# Fitting a minibinder to a MarR family regulator

The starting design is a 76-residue minibinder that lays two helices and their connecting loop against its target, a DNA-binding MarR family transcriptional regulator from Thermomonosporaceae. All structures and binding outcomes here are predictions, with no affinity measurements behind them.

Target sequence: MDDLPEAAVRAFEGATGLAQRMRAERPRDGTTLSMISALSHLDREGAMTAGRLAALQRAKPQTLTRTLARLEERGWIERGSTDADRRQVLIRLTERGGNRLYDDMRSRAVWLSRAMETLSPTEREVLRLAGTLMSELATWDDIGGDEP

Starting design: MSKEELMERFLRAVKGEKRARMEDLEDEEDLEYWRRYIRDYFRRVRRAVRHLGFDELYEEIRRLEDEALEAVRRRE

Backbone model:
Amino acid sequence: MDDLPEAAVRAFEGATGLAQRMRAERPRDGTTLSMISALSHLDREGAMTAGRLAALQRAKPQTLTRTLARLEERGWIERGSTDADRRQVLIRLTERGGNRLYDDMRSRAVWLSRAMETLSPTEREVLRLAGTLMSELATWDDIGGDEP
Amino acid sequence: MSKEELMERFLRAVKGEKRARMEDLEDEEDLEYWRRYIRDYFRRVRRAVRHLGFDELYEEIRRLEDEALEAVRRRE
Repeated sequence: MDDLPEAAVRAFEGATGLAQRMRAERPRDGTTLSMISALSHLDREGAMTAGRLAALQRAKPQTLTRTLARLEERGWIERGSTDADRRQVLIRLTERGGNRLYDDMRSRAVWLSRAMETLSPTEREVLRLAGTLMSELATWDDIGGDEP
Repeated sequence: MSKEELMERFLRAVKGEKRARMEDLEDEEDLEYWRRYIRDYFRRVRRAVRHLGFDELYEEIRRLEDEALEAVRRRE
């Protein structure tokens, strides 16, 4: 009775479509994906050198320098040396940078919350479970599990 | 639902996501980030095509990726 290919296609279609719709709620303020990516790395891993950040971004030094300048102009990151090593310059997320990253997520969540008001309580609970399952599936390592 | 219908719906979703990703990159100045973002997506799509048995879509998926990467080149 189960048609696994059909279920997979429906899940792919639904997840993709919903994500696309939420992304349309993103603020249109000139913030690029590479800028958001850099803020996310700093949020997750804390302050780090420009070299470490470039490695995480898989970016050339010249391109990262431009991205960092834009982030610094916005007040979303700051640079500083440590007392332990004044030659070491660390990039860190500011409160404003963290707020911008949070606002990016919040705008999408607000839209979704409003859209879910059109659903029954049962339908919302089904979607909650589906969200949990999707989060678990997102960490599944396909490369390690299936070798022909 | 038939395999052809499933393939059509899958392809439609891929085309939509391609368009959305290109829109996300409209203001992006880091072209290497842009290329990597596109290539990573299409790598995952090709894996899905293989695992779902939708091999007939492989050429169209390749054409879609080429279009996206050519658009990057034109931004240079």

On the binder's first helix, Leu6 rests against target Pro5, Glu6 and Val9, while binder Phe10, Ala13 and Val14 gather around target Phe12. Binder Arg9 forms a salt bridge with target Glu13, and binder Glu17 and Asp24 pair with target Arg23. In the binder's loop, Glu28 hydrogen-bonds to target Thr32 and Ser34, and Glu29 pairs with target Arg66 and Arg70. The second helix sets Tyr33 and Tyr37 against target Leu33.

Each round mutates the best design so far and is compared with it.

## Along the two helices

Round 1 changes binder Glu17 to Tyr and Arg47 to Gly, and the modelled interaction gets weaker. Tyr17 still touches target Thr16 but loses the hydrogen bond to Gln20 and the salt bridge to Arg23. Gly47 gives up a faint contact with the target's tail and may loosen the second helix. Either mutation could be responsible, and the starting design stays.

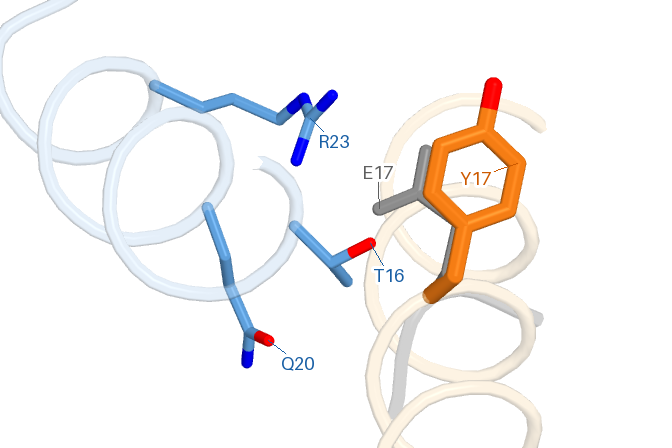
Glu17 to Tyr, with the old side chain in gray, the new one in orange, and target Thr16, Gln20 and Arg23 in blue. In every panel, a dashed line is a polar contact in that particular model; the text goes by what most predictions agree on, which may be fewer bonds.

In round 2, binder Asp24 to Glu and Tyr33 to Phe make the modelled interaction stronger. The longer Glu24 keeps the salt bridge to target Arg23 and now also lies against that residue. Phe33 retains the contacts with target Leu33, Ser34 and Ser37, suggesting that the hydroxyl is dispensable. Elsewhere, binder Arg47 gains a salt bridge to target Asp142, while binder Glu29 loses its pairing with Arg66. Both mutations carry forward, their separate effects unknown.

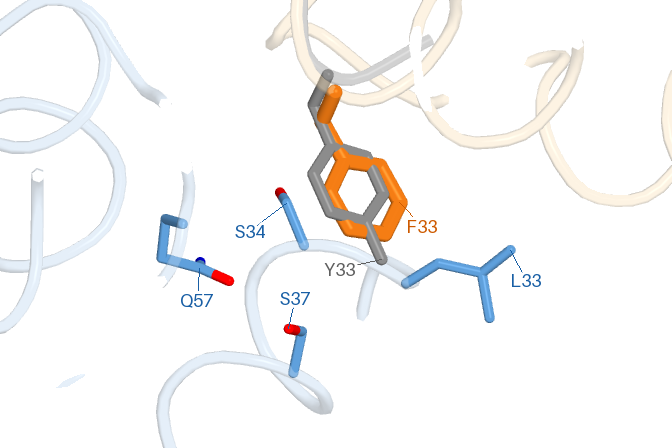
Tyr33 to Phe beside target Leu33, Ser34, Ser37 and Gln57.

Round 3 tries binder Glu32 to Trp and Arg46 to His, giving a weaker modelled interaction. On the second helix, Glu32 forms a salt bridge with target Lys60, whereas tryptophan touches Ala59 instead. Position 46 has no lasting target contact in either form, so the lost charge pair is the likelier cause.

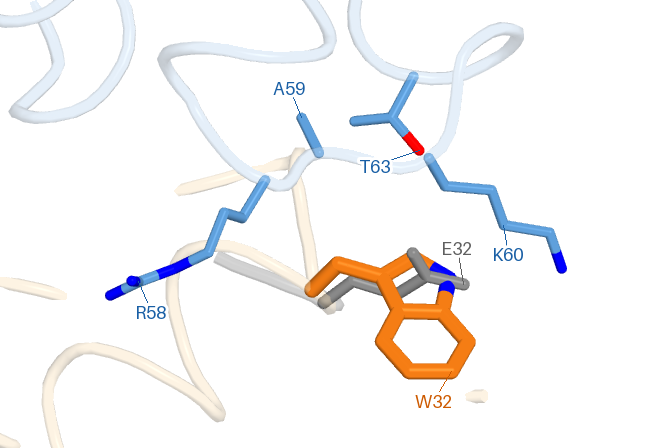
Glu32 to Trp near target Arg58, Ala59, Lys60 and Thr63.

With binder Arg9 to Gln and Arg43 to Asn, round 4 makes the modelled interaction much weaker. Neutral Gln9 only grazes target Val9 and Glu13, and the salt bridge to Glu13 is gone. Asn43 loses arginine's contacts with target Glu147 and Pro148, and binder Arg47 no longer pairs with Asp142. Long, positive side chains probably suit these acidic surroundings better.

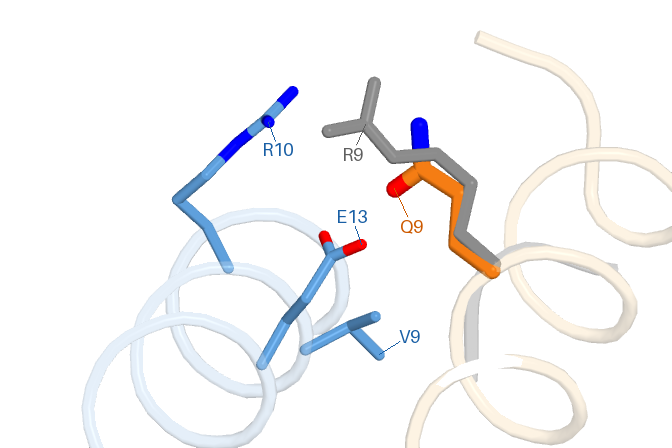
Arg9 to Gln with target Val9, Arg10 and Glu13.

Round 5 combines binder Glu17 to Leu with Phe33 to Ala, and the modelled interaction becomes far weaker. The binder can no longer be placed reliably, so its new contacts are unknown. Leucine cannot reproduce the polar bonds to target Gln20 and Arg23, and alanine lacks the ring that covers target Leu33, so both helices may lose an anchor.

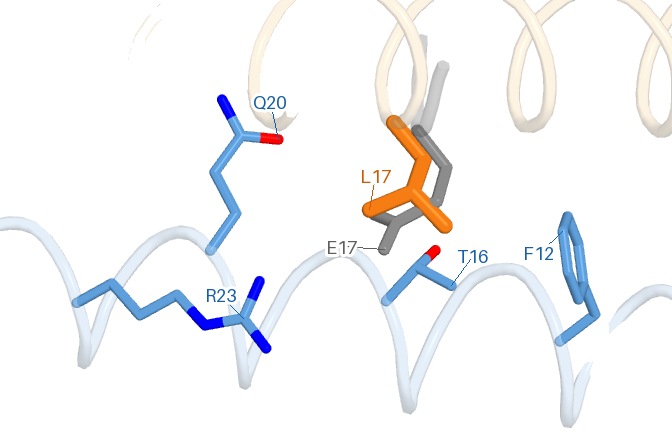
Glu17 to Leu with target Phe12, Thr16, Gln20 and Arg23.

Binder Arg47 to Pro, in round 6, leaves the modelled interaction about the same. The salt bridge to target Asp142 disappears and the binder shifts, perhaps because proline distorts the second helix. Contacts with target Glu6, Val9 and Phe12 are lost, but new hydrogen bonds to Arg23 and Arg26 may compensate. The round 2 design remains the best design so far.

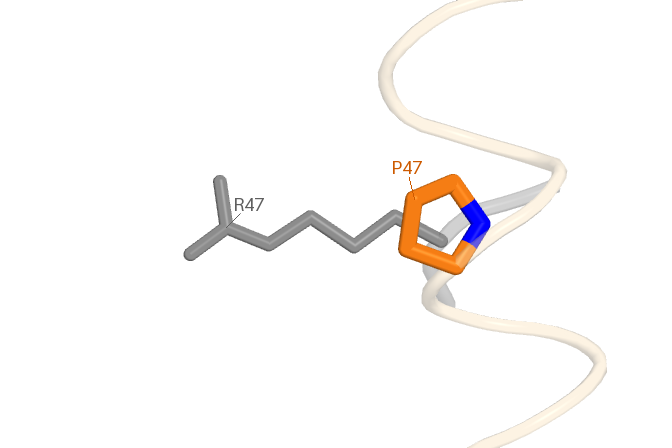
Arg47 to Pro, with the old binder laid onto the new pose and no target residue near enough to draw.

## The connecting loop and the surface around target Gln20

Round 7 changes binder Glu29 to Phe and Arg36 to Asn, and the modelled interaction gets stronger. In the loop, Phe29 trades a salt bridge to target Arg70 for broad contact with Thr32, Met35, Arg66, Thr67 and Arg70. Methionine, threonine methyl groups and arginine stems can all offer a ring nonpolar surface. Asn36 still touches target Arg58 and removes a positive charge beside it, though the hydrogen bonds to the target backbone are lost. Either mutation may help, and both are kept.

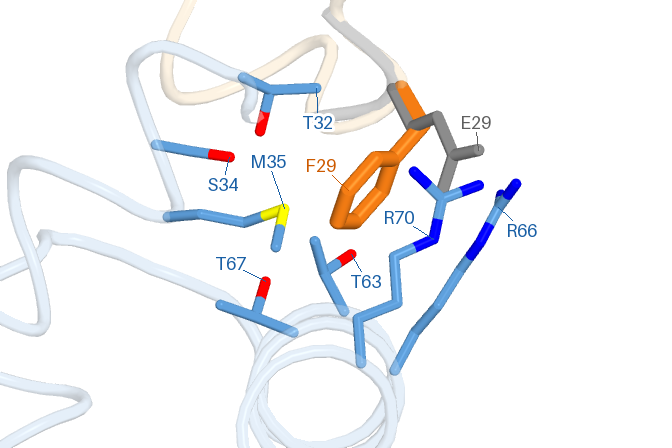
Glu29 to Phe among target Thr32, Ser34, Met35, Thr63, Arg66, Thr67 and Arg70.

In round 8, binder Ala20 to Phe makes the modelled interaction much weaker. Ala20, on the first helix, sits directly against target Gln20, and with phenylalanine there no dependable binding position emerges. The ring probably needs more room than the site offers.

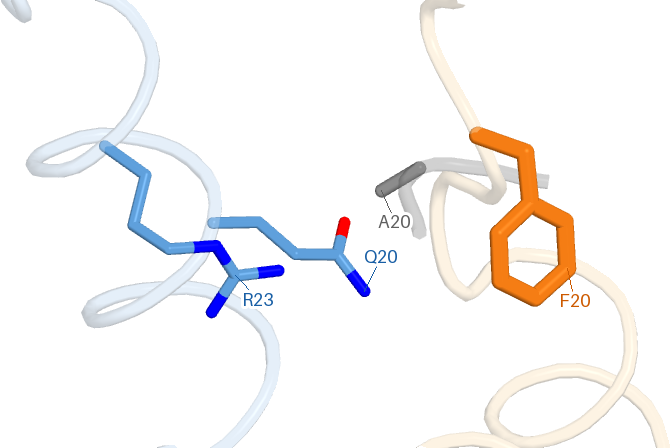
Ala20 to Phe, laid onto the earlier design's pose, with target Gln20 and Arg23.

Round 9 pairs binder Gly16 to Ser with Ala20 to Phe, and the modelled interaction is again far weaker. Gly16 only brushes target Gln20, and the variant's placement is too uncertain to show what serine does. Phe20 alone has a similar effect, so little can be inferred about Ser16.

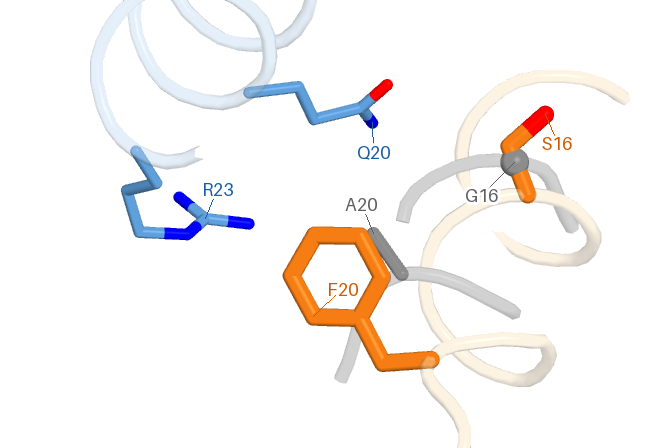
Ala20 to Phe and Gly16 to Ser, laid onto the earlier design's pose, with target Gln20 and Arg23.

Binder Arg12 to Lys joins Ala20 to Phe in round 10, greatly weakening the modelled interaction. Arg12 has no persistent target contact to lose, and the complex is once more poorly defined. Crowding at position 20 is the simplest shared explanation.

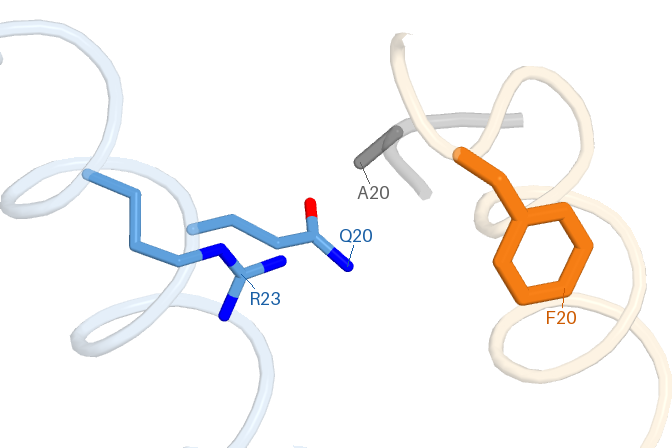
Ala20 to Phe near target Gln20 and Arg23, superimposed on the earlier design's pose.

Round 11 changes only binder Glu17 to Gln, and the modelled interaction weakens. Glutamine stays against target Thr16 and hydrogen-bonds to its backbone, but loses the links to Gln20 and Arg23. Since the two side chains are nearly the same size, the negative charge appears to matter.

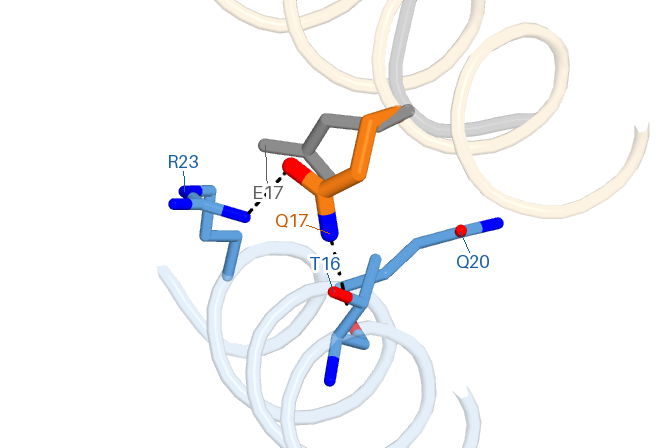
Glu17 to Gln beside target Thr16, Gln20 and Arg23.

In round 12, binder Glu24 to Val and His51 to Arg give a much weaker modelled interaction. Valine still touches target Arg23 and Leu33 but cannot form the salt bridge. On the second helix, Arg51 replaces histidine's hydrogen bond and close fit to target Asp142 with a salt bridge. Binder Leu25 and Asp30 also lose contact with target Leu33 and Thr63, respectively. Removing an acid from Arg23 plausibly contributes, although the mutations are not tested separately.

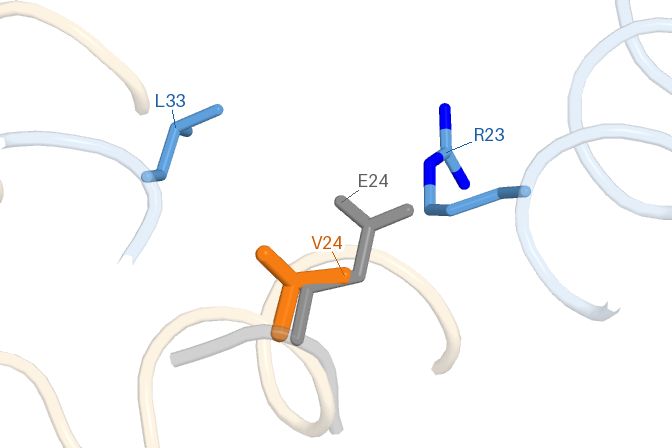
Glu24 to Val with target Arg23 and Leu33.

Binder Phe29 to Lys, in round 13, weakens the modelled interaction. Lysine finds no stable contact in the patch that the ring occupies. It offers less nonpolar surface, and target Arg66 and Arg70 probably repel it.

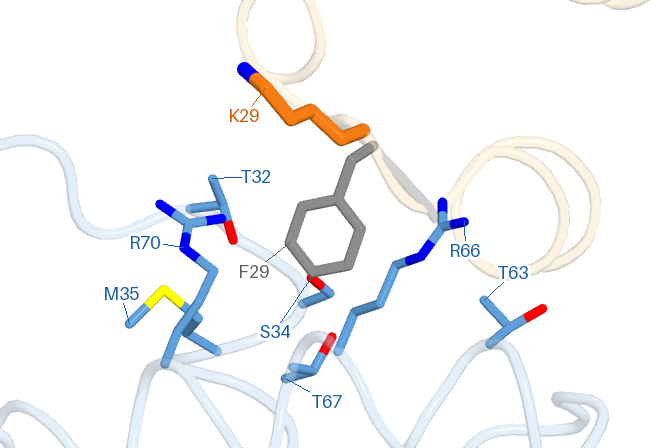
Phe29 to Lys with target Thr32, Ser34, Met35, Thr63, Arg66, Thr67 and Arg70.

Round 14 tries binder Gly16 to Ser alone, and the modelled interaction gets stronger. Serine turns a glancing contact with target Gln20 into a hydrogen bond, and it may also steady the helix. Binder Asn36 gains a hydrogen bond to the backbone of target Arg58. Ser16 is carried forward, and its benefit here suggests that Phe20 masks it in round 9.

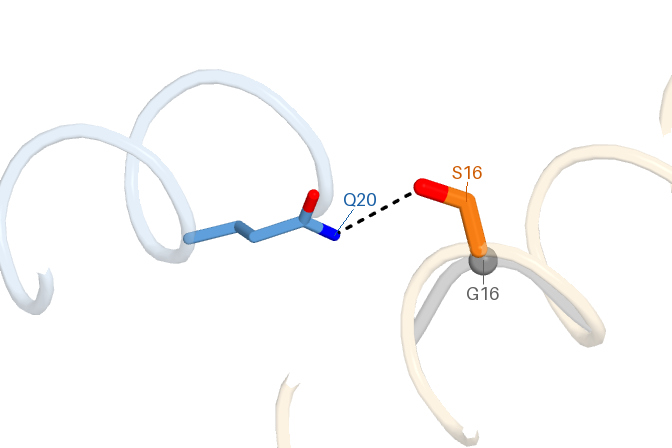
Gly16 to Ser beside target Gln20.

## Target Arg58 and the target's first helix

In round 15, binder Asp40 to Trp and Arg43 to Trp make the modelled interaction weaker. On the second helix, Trp40 leans on target Arg58 but forfeits aspartate's salt bridge. Trp43 removes a positive charge near Arg58 and touches target Glu147. The new contacts apparently do not repay the lost charge pair.

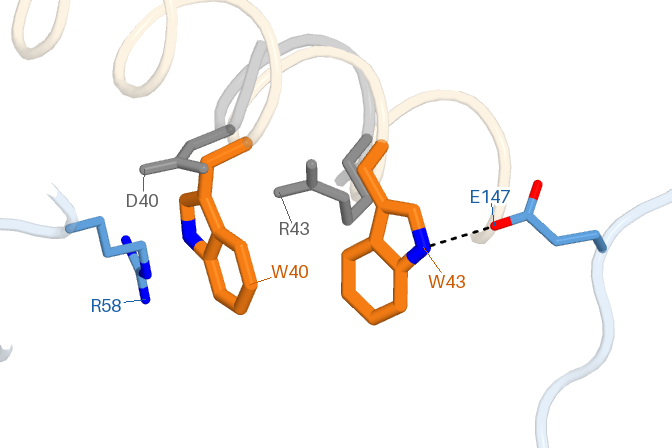
Arg43 to Trp and Asp40 to Trp with target Arg58 and Glu147.

Round 16 changes binder Asp40 to Thr and Leu52 to Phe, and the modelled interaction gets much weaker. Thr40 scarcely reaches target Arg58, and the salt bridge is gone. Phe52 presses against target Pro5 and Ala8, which leucine only skims, while binder Leu6 loses its contact with Pro5. Both the missing charge and crowding by the ring could contribute.

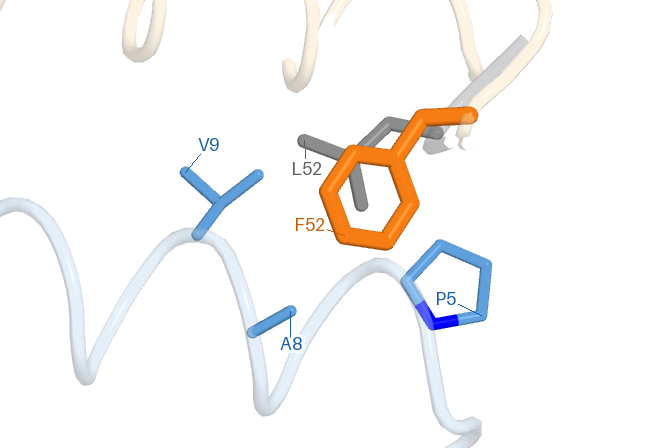
Leu52 to Phe near target Pro5, Ala8 and Val9.

With binder Leu6 to Arg and Asn36 to Arg, round 17 yields a far weaker modelled interaction. No trustworthy arrangement of the complex remains. Arg6 puts a charge where leucine meets target Pro5 and Val9, and Arg36 restores one beside target Arg58. Earlier designs accommodate Arg36, which makes position 6 the stronger suspect.

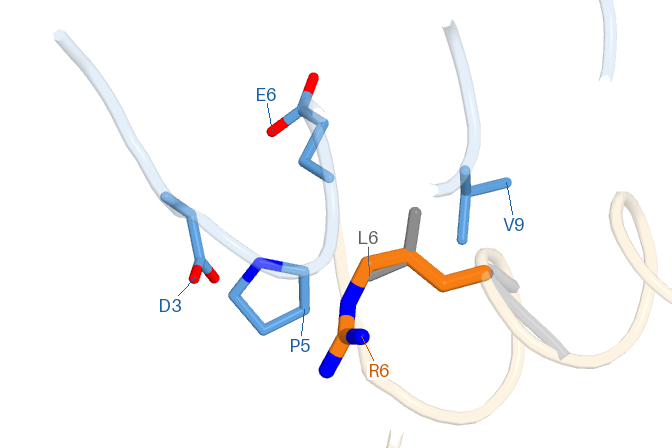
Leu6 to Arg, laid onto the earlier design's pose, with target Asp3, Pro5, Glu6 and Val9.

Binder Ser16 to His, in round 18, makes the modelled interaction much weaker. Histidine loses the hydrogen bond to target Gln20 and finds no other steady partner. Its ring may fit poorly, though the contacts alone do not explain so large a drop.

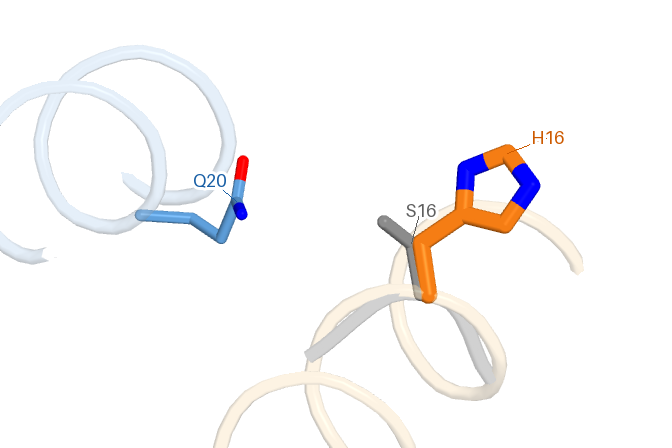
Ser16 to His beside target Gln20.

Round 19 combines binder Phe10 to Tyr with Glu17 to Gln, and the modelled interaction becomes far weaker. Tyr10 stays against target Phe12 and also reaches Val9, while Gln17 keeps only its contact with target Thr16. The drop exceeds that of round 11, hinting that a hydroxyl is unwelcome in this nonpolar patch, although the parent designs differ at position 16.

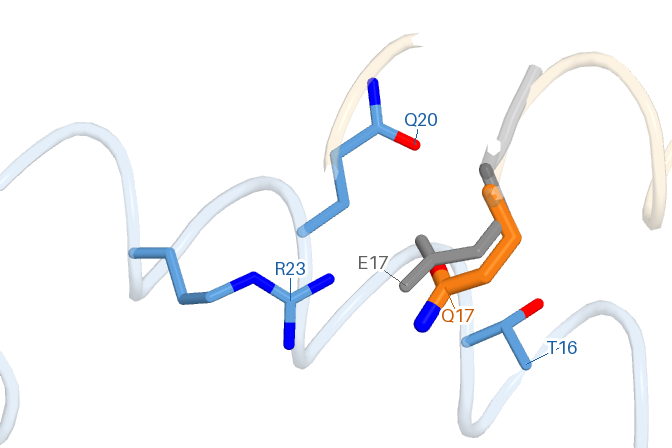
Glu17 to Gln with target Thr16, Gln20 and Arg23.

## The interface as a whole

The best design overall comes from round 14, and its modelled interaction is much stronger than that of the starting design. It carries Gly16 to Ser, Asp24 to Glu, Glu29 to Phe, Tyr33 to Phe and Arg36 to Asn, and its interface is predicted with confidence.

Final design: MSKEELMERFLRAVKSEKRARMEELEDEFDLEFWRNYIRDYFRRVRRAVRHLGFDELYEEIRRLEDEALEAVRRRE

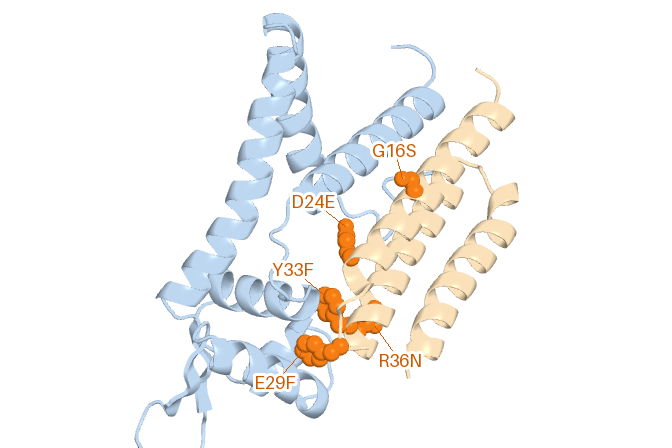
The final complex, with the target in pale blue, the binder in pale orange, and side chains that differ from the start as orange spheres.

On the binder's first helix, the predictions favor nonpolar Leu6 and Phe10 against target Val9 and Phe12, with Arg9 opposite target Glu13. Beside target Gln20 they favor small residues, a hydrogen-bonding serine at 16 and alanine at 20. Glutamates at 17 and 24 serve target Arg23. Farther along the binder, they favor aromatic rings at 29 and 33, and acids at 32 and 40 facing target Lys60 and Arg58.

Single mutations argue most clearly against bulk at binder positions 16 and 20, loss of the negative charge at 17, and lysine at 29. The other preferences rest on paired mutations and are less certain.